The target is a MafI family immunity protein from Propionibacteriales.

Target sequence: MDLTSYEEIAGQLHGLLIRLDDRLPGKDITLIAEFIDANELGLALEQMADVLSEDEQPLAPDERADMLALVERMQMGNRVAGALRYCPPK

Starting antibody Fv, numbered sequentially along each chain: VH: DVQLVESGGGLVQPGGSRKLSCAASGFTFSKYIMHWVRQAPEKGLEWVAYIGKNGKYKYYADTVKGRFTISRDNPKNTLFLQMTSLRSEDTAMYYCARDITYSPSQLDDNPVWGAGTTVTVSS VL: DIQLTQSPASLAVSLGQRVTISCRASESLGLLSLSFIQWYQQKPGQPPKLLIYANSNLASGVPARFSGSGSGTDFSLNIHPVEEDDIAMYFCQQESEESHTFGGGTKLEIK

Predicted starting complex, target first:
Amino acid sequence: MDLTSYEEIAGQLHGLLIRLDDRLPGKDITLIAEFIDANELGLALEQMADVLSEDEQPLAPDERADMLALVERMQMGNRVAGALRYCPPK
Amino acid sequence: DVQLVESGGGLVQPGGSRKLSCAASGFTFSKYIMHWVRQAPEKGLEWVAYIGKNGKYKYYADTVKGRFTISRDNPKNTLFLQMTSLRSEDTAMYYCARDITYSPSQLDDNPVWGAGTTVTVSS
Amino acid sequence: DIQLTQSPASLAVSLGQRVTISCRASESLGLLSLSFIQWYQQKPGQPPKLLIYANSNLASGVPARFSGSGSGTDFSLNIHPVEEDDIAMYFCQQESEESHTFGGGTKLEIK
């Protein structure tokens, strides 16, 4: 994955953090941002999905689609998609 | 050991009511989606309902909507199915099942099924 | 609810043969990168046993002669080579956010 792709994905993850701010605890927002800044983009998305799933936080269709698009772009398998199954529709 | 034990089955008349219980042990009950699945004699599996980890979100098969209510008591590690307006087609073995998991805290867990409890709806 | 149609309803095969069981969904099951479909085996008097999860992943303790594949609306379970221990009913299941419906089942017998 080239540098431009990392920067694009990082930007999309930061955007998701803003959009999901009301559904993520502040400690988790901090941890996810640290993962993004460290170029641990997969860990960032996994942490985001795990927290949302654990708390059964609702997701709008576009929020779910954007997270799943990142799963596909980063070739992450079924872990994140499986976790998001626990998130009810919004 | 992970275990699910259903109870509360038996013979009931059409139009009657019955509440099934499922006692869970050997795992952190509140971390899992739970299911009720039934199987009529010599028939296939039919999903009945599932309930989210904290009990807020509940989903039902079209065949039972409005008649059955799934609930859970996480402090007591117990899943419930309240059945009302029972019909002969509700006659089945009712299984309690722990869902498959994909999150890190639940990653290695296959689904777990109880042995079932039989509800027979007969006049 | 999403309807799953399995075929065939039953079959009898010789030991060592290949078996393919089909499961068709009434609407697409896929997320962008995944299909949430499971395959279960059930022997008489027992609760179901998971074989395949999320379309193609082999469950722990399940022999590699079982495999799953498919996408969109069409999914299959493959067994090769068939062994005597495989005499059972087989069910597909989908797990969308709102329903977790099963297929009608397929009975496998050995000639």

All structures and binding changes here come from computational prediction rather than experiment.

The first mutant, VH K31->G/VH K53->N, is predicted to bind more weakly than the starting design. It removes positive charges from CDR-H1 and CDR-H2, but neither antibody has a reliable modelled placement on the target, so contacts cannot explain the loss. The starting design remains the current lead.

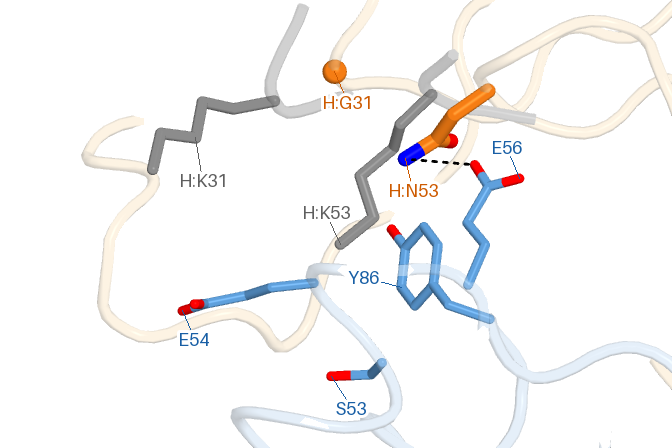
VH K31->G/VH K53->N near target S53, E54, E56 and Y86, with old side chains in gray, new ones in orange and target residues in blue. Each close-up shows one of several predicted models, with close polar atoms joined by dashes; the text counts only contacts that most of the models share.

For VH N54->D/VH D99->E/VL F36->G, predicted affinity is lower. These edits add a negative charge to CDR-H2, lengthen an acidic side chain in CDR-H3 and remove a ring from CDR-L1. The binding position stays uncertain, leaving the cause unknown.

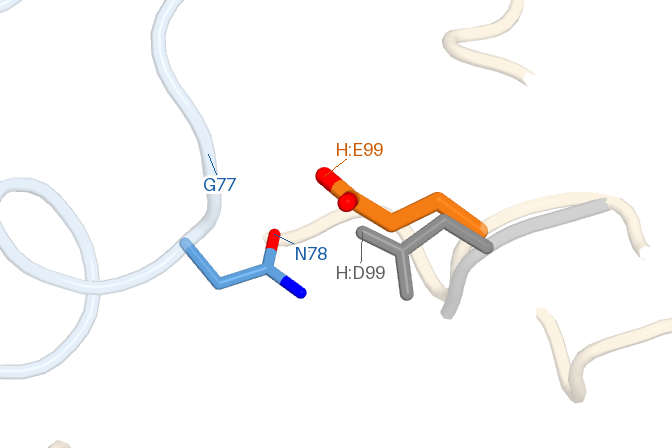
VH D99->E near target G77 and N78, with the old binder overlaid on the new pose.

The CDR-L1 pair VL S33->T/VL F36->I has a negative predicted effect. Both new side chains branch close to the backbone, but without a dependable pose the loss cannot be tied to either.

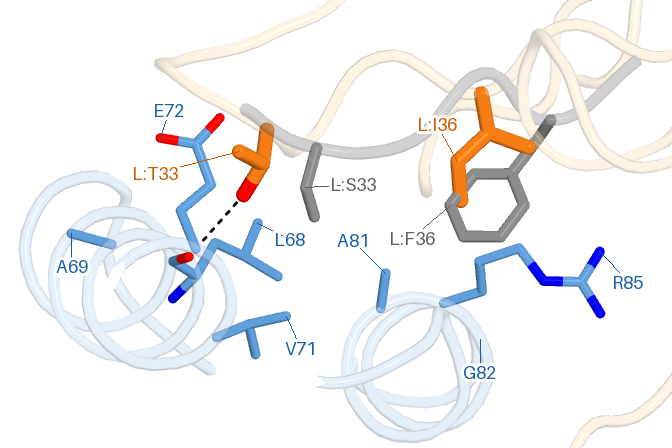
VL S33->T/VL F36->I beside target L68, V71, E72, A81 and G82.

With VH S105->F/VL L34->F/VL E95->K, predicted binding is reduced. Two added rings and a charge reversal still yield no settled complex to interpret, and the starting design is kept.

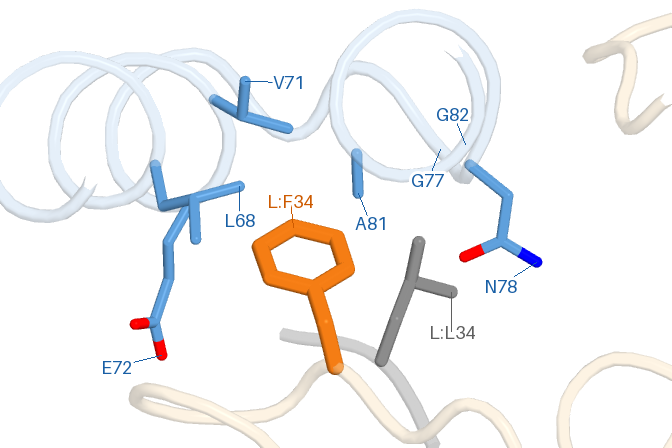
VL L34->F with target L68, V71, E72 and A81.

VH G52->F/VH T101->N is predicted to bind far more tightly, and a well-defined complex emerges. In CDR-H2, where glycine offered no side chain, VH F52 lies against target E56, Y86, C87 and P88. VH N101, in CDR-H3, makes no consistent contact. A flat, hydrophobic ring suits a tyrosine and proline surface and is the likelier cause, although the edits are not tested separately. This mutant becomes the current lead.

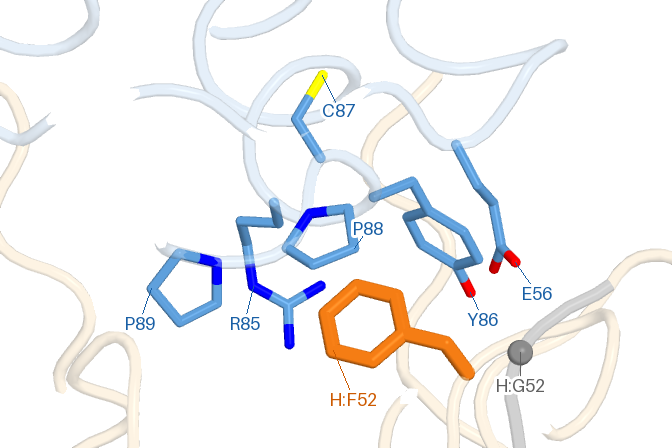
VH G52->F with target E56, Y86, C87 and P88.

The modelled interaction gets much weaker with VH F52->I/VH K53->N/VH D99->V, and the pose becomes unreliable again. Besides the ring, the current lead has VH K53 resting on target E56 and Y86 and hydrogen bonding to the backbone of target S53 and E54. Its VH D99 forms a salt bridge with target R85. Three plausible anchors change together, so their shares of the loss are unknown.

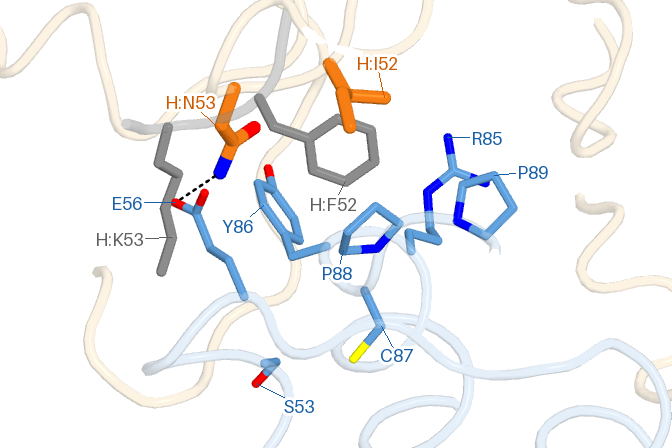
VH F52->I/VH K53->N near target S53, E56, Y86 and P88.

The single CDR-H1 edit VH I33->G lowers predicted affinity. Isoleucine touches target Y86 and hydrogen bonds to it through its own backbone, whereas glycine keeps neither contact. VH K53 also leaves Y86, and new contacts from VH Y102 and VL F36 do not compensate. The isoleucine probably helps seat the target's tyrosine, and it is retained.

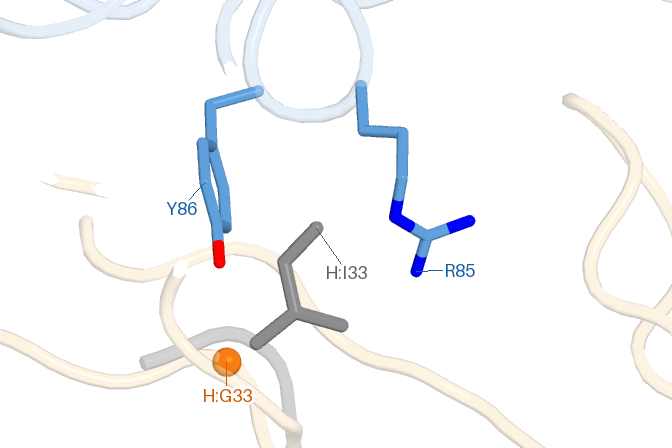
VH I33->G beside target R85 and Y86.

VH N54->S has a large positive predicted effect. Both asparagine and serine hydrogen bond to target E56 through side chain and backbone, so the local bonds do not explain the gain. The differences lie elsewhere: VH Y57 now meets target E56, VL S33 hydrogen bonds to target E72, and VL F36 covers target G82. The shorter side chain may let the whole Fv settle more snugly. The edit joins the current lead.

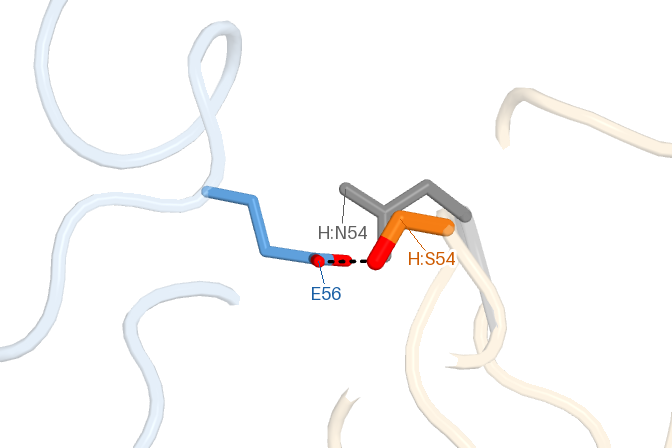
VH N54->S next to target E56.

Predicted binding is essentially unchanged by VH S103->R in CDR-H3. Serine only grazes target R79, while arginine reaches a hydrogen bond with target S53. VH D99 and VH Y102 also gain contacts, but VH I100 and VH N101 lose theirs with target Y86. The changes seem to cancel, and the serine stays.

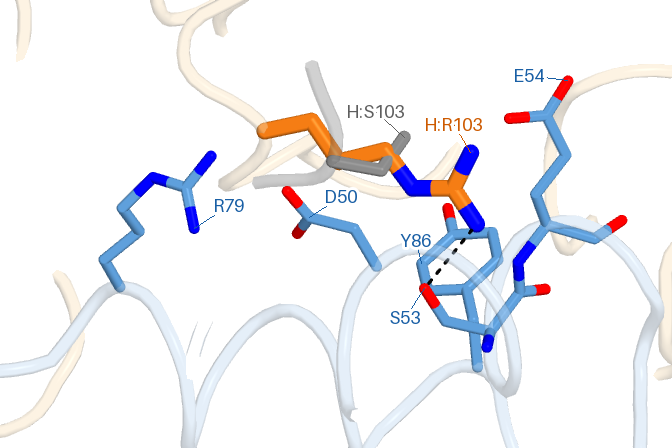
VH S103->R with target D50, S53, E54, R79 and Y86.

For VH F52->K/VH Y57->V/VH N101->I, predicted affinity is far lower. VH K52 still touches target Y86 and hydrogen bonds to the backbone of target R85 and C87, but it gives up P88 and brings its positive charge near target R64. VH V57 keeps target P88 but loses E56, and VH I101 has only marginal contact with target Y86. Poorer packing and charge repulsion may both contribute.

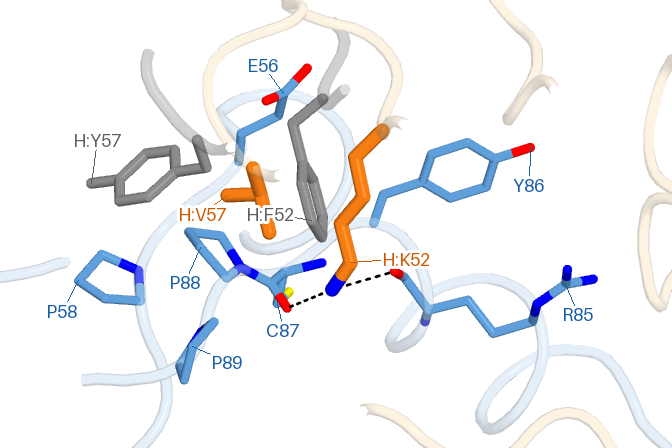
VH F52->K/VH Y57->V with target E56, R85, Y86, C87 and P88.

VL S99->P makes no appreciable difference to predicted binding. Neither residue engages the target steadily from this CDR-L3 position. Elsewhere, VH F52 and VL L31 gain packing, while VL E97 loses its salt bridge to target R64 and VL S33 its bond to target E72. The current lead stands.

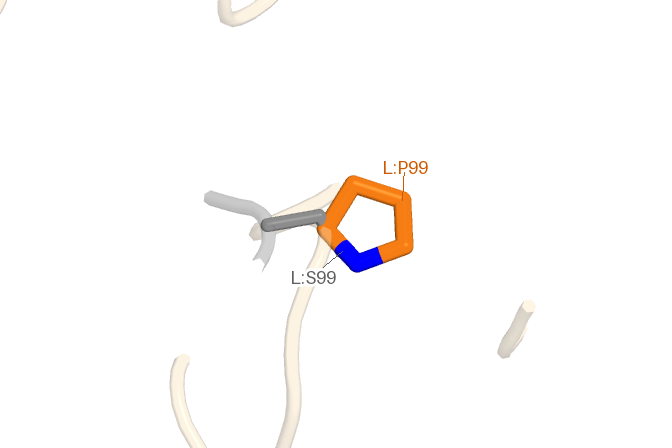
VL S99->P, with no target residue close enough to draw.

The mutant VH S54->R/VH N101->V/VL A54->S is predicted to bind more weakly. VH R54 exchanges serine's hydrogen bonds with target E56 for bonds to the backbone of target E54 and D55, while neighbouring VH K53 loses its bonds to the backbone of target S53 and E54. VH V101 still touches target Y86, but VL S54, in CDR-L2, drops alanine's contact with target N78. A preference for a small residue at VH 54 would fit all three side chains seen there, though the accompanying edits could also be responsible.

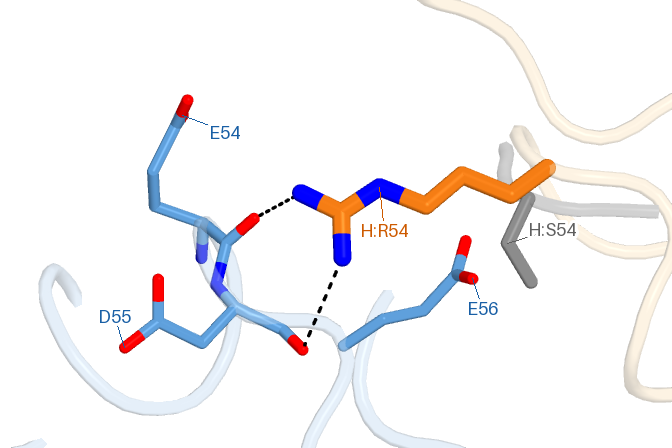
VH S54->R near target E54, D55 and E56.

With VH N101->F/VL E98->M, predicted affinity holds about level. Phenylalanine meets target Y86 as asparagine does, and methionine turns glutamate's glancing contact with target P89 into real packing. Two VH contacts with P89 appear as well, but VL S33 and VL F36 lose target E72 and G82. The extra hydrophobic surface brings no evident net benefit and is not adopted.

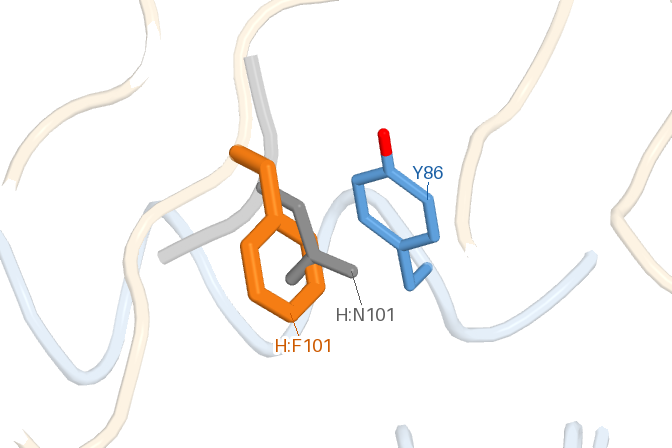
VH N101->F beside target Y86.

VH F52->I/VH Y59->R/VH S103->D sharply reduces predicted binding. VH I52 reaches target E56 and P88 but no longer Y86 or C87. VH R59 forfeits tyrosine's contact with target P89, and VH D103 finds no steady partner. The backbone bonds from VH I33 and VH I100 to target Y86 also disappear. Losing two rings from this largely nonpolar patch is a likely cause.

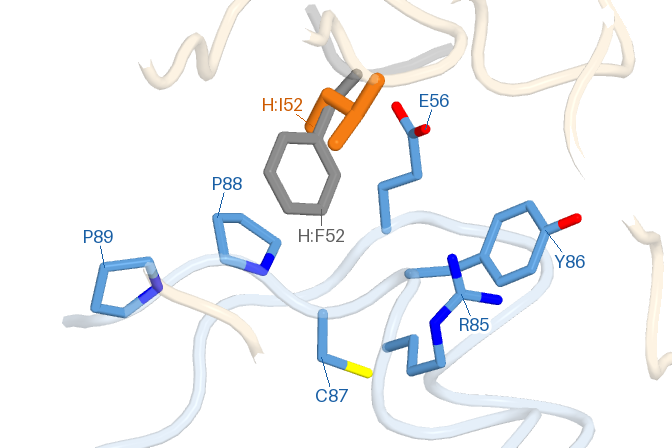
VH F52->I with target E56, Y86, C87 and P88.

The predicted effect of VH F52->L/VL S33->K is strongly negative. Leucine retains only target P88 among the ring's partners, and VH I33 and VH N101 lose hold on target Y86 too. Lysine gives up serine's hydrogen bond to target E72 without forming a salt bridge. Other mutants lose that bond at little net cost, which points toward VH 52 and suggests that hydrophobicity alone cannot replace the ring's shape.

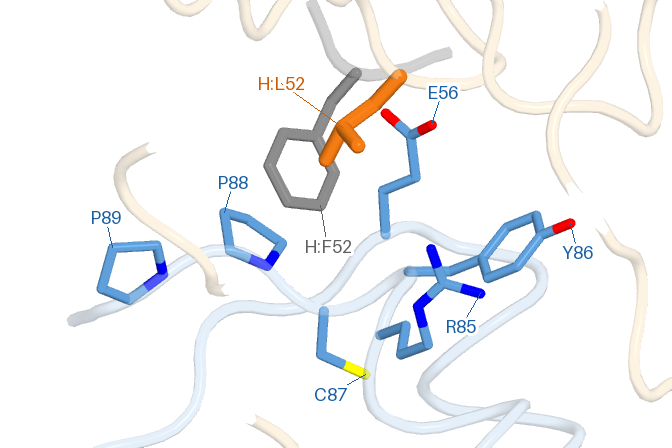
VH F52->L with target E56, Y86, C87 and P88.

VL E97->I leaves predicted binding about where it was. Isoleucine lies against target R64 and P89 just as glutamate does, but cannot form the salt bridge to R64. The contacts of VL S33 with target E72 and VL F36 with target G82 also lapse. The salt bridge thus appears dispensable, but with nothing gained the glutamate stays.

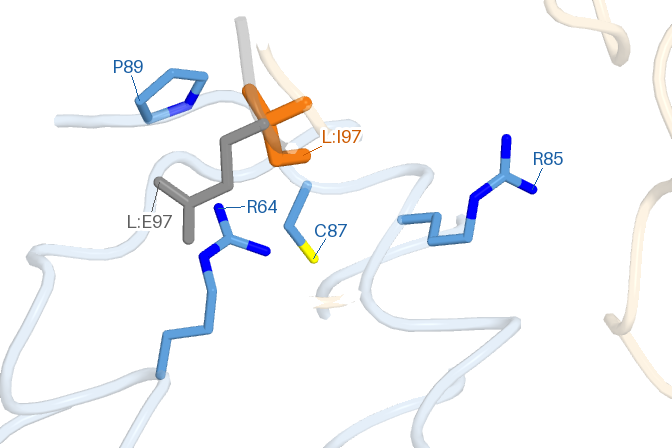
VL E97->I next to target R64 and P89.

Predicted binding is improved by VH P104->R/VH D109->Y/VL I37->L. In CDR-H3, proline merely brushes target D50 and R79, whereas VH R104 forms salt bridges with target E46 and D50 and hydrogen bonds to Q47. VH Y109 adds only a faint touch on target R79, and VL 37 has no steady contact before or after. A long, positive side chain matching an acidic helix face is the most plausible explanation, though no mutant isolates it. All three edits enter the current lead.

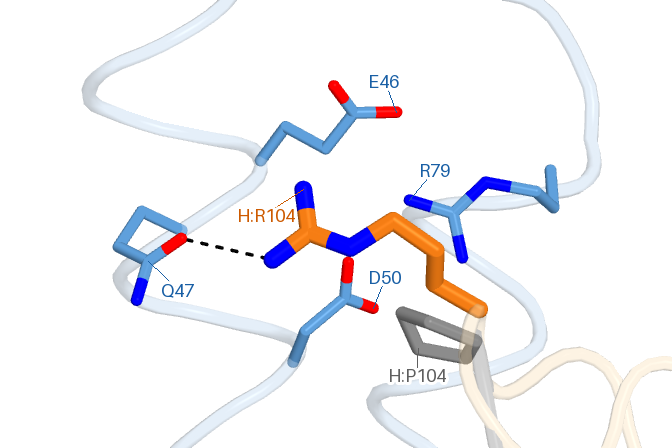
VH P104->R with target E46, Q47, D50 and R79.

With VH F52->R/VH Y102->S, the modelled interaction gets weaker. VH R52 hydrogen bonds to the backbone of target R85 but keeps only P88 of phenylalanine's packing partners. VH Y102 lies on target R79 and G82 and bonds to R79 through its backbone, while serine just skims target Y86. New contacts from VH 99 to 101 apparently cannot make up for the two rings, and the current lead is retained.

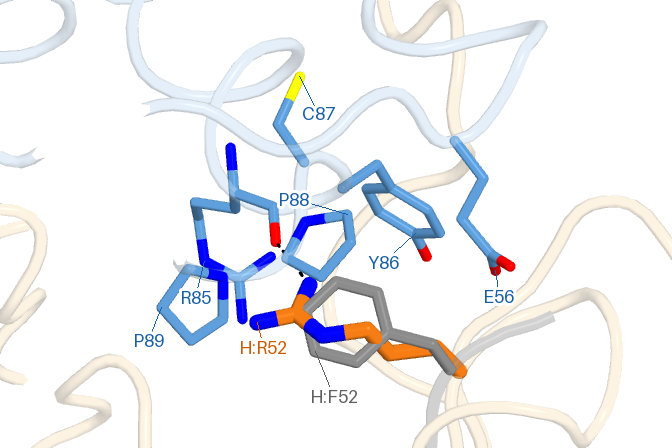
VH F52->R with target E56, R85, Y86, C87 and P88.

The best design overall carries VH G52->F/VH N54->S/VH T101->N/VH P104->R/VH D109->Y/VL I37->L. It has a confidently modelled interface and is predicted to bind far more tightly than the starting design.

Final sequence: VH: DVQLVESGGGLVQPGGSRKLSCAASGFTFSKYIMHWVRQAPEKGLEWVAYIFKSGKYKYYADTVKGRFTISRDNPKNTLFLQMTSLRSEDTAMYYCARDINYSRSQLDYNPVWGAGTTVTVSS VL: DIQLTQSPASLAVSLGQRVTISCRASESLGLLSLSFLQWYQQKPGQPPKLLIYANSNLASGVPARFSGSGSGTDFSLNIHPVEEDDIAMYFCQQESEESHTFGGGTKLEIK

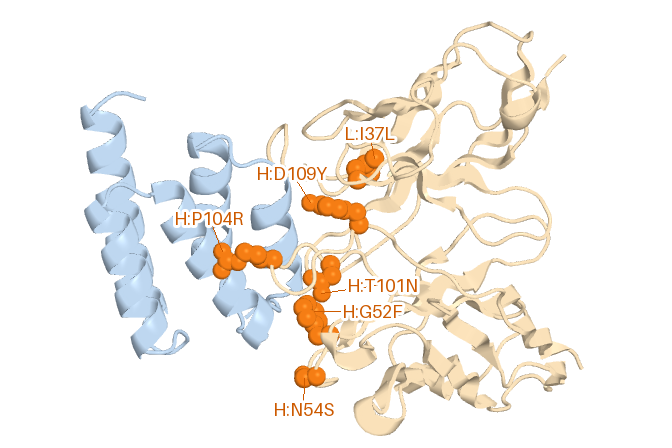
The final complex, with the target in pale blue, the binder in pale orange and side chains that differ from the start as orange spheres.

Against this target, the predictions favor close packing around its Y86 to P89 stretch. Phenylalanine at VH 52 appears central: every mutant replacing it with an aliphatic or basic residue has lower predicted affinity, although each carries other edits too. Isoleucine at VH 33 supports target Y86, and tyrosines at VH 57 and 59 cover the prolines. Beside target E56, the preferred residue at VH 54 is a small hydrogen-bonding serine.

Complementary charges surround this core in the model. VH R104 meets target E46 and D50, VH K31 meets target E54, and VH D99 and VL E95 pair with target R85, while VH K53 bonds to the target backbone. VH Y102, VL L34 and VL F36 add packing across target L68, V71, R79, A81 and G82. The individual worth of these contacts is untested, whereas VH 103, VL 97 and VL 99 each tolerate the substitution tried. The predictions argue against stripping the side chain from VH 33, enlarging VH 54, or trading the interface's aromatic rings for smaller or charged side chains.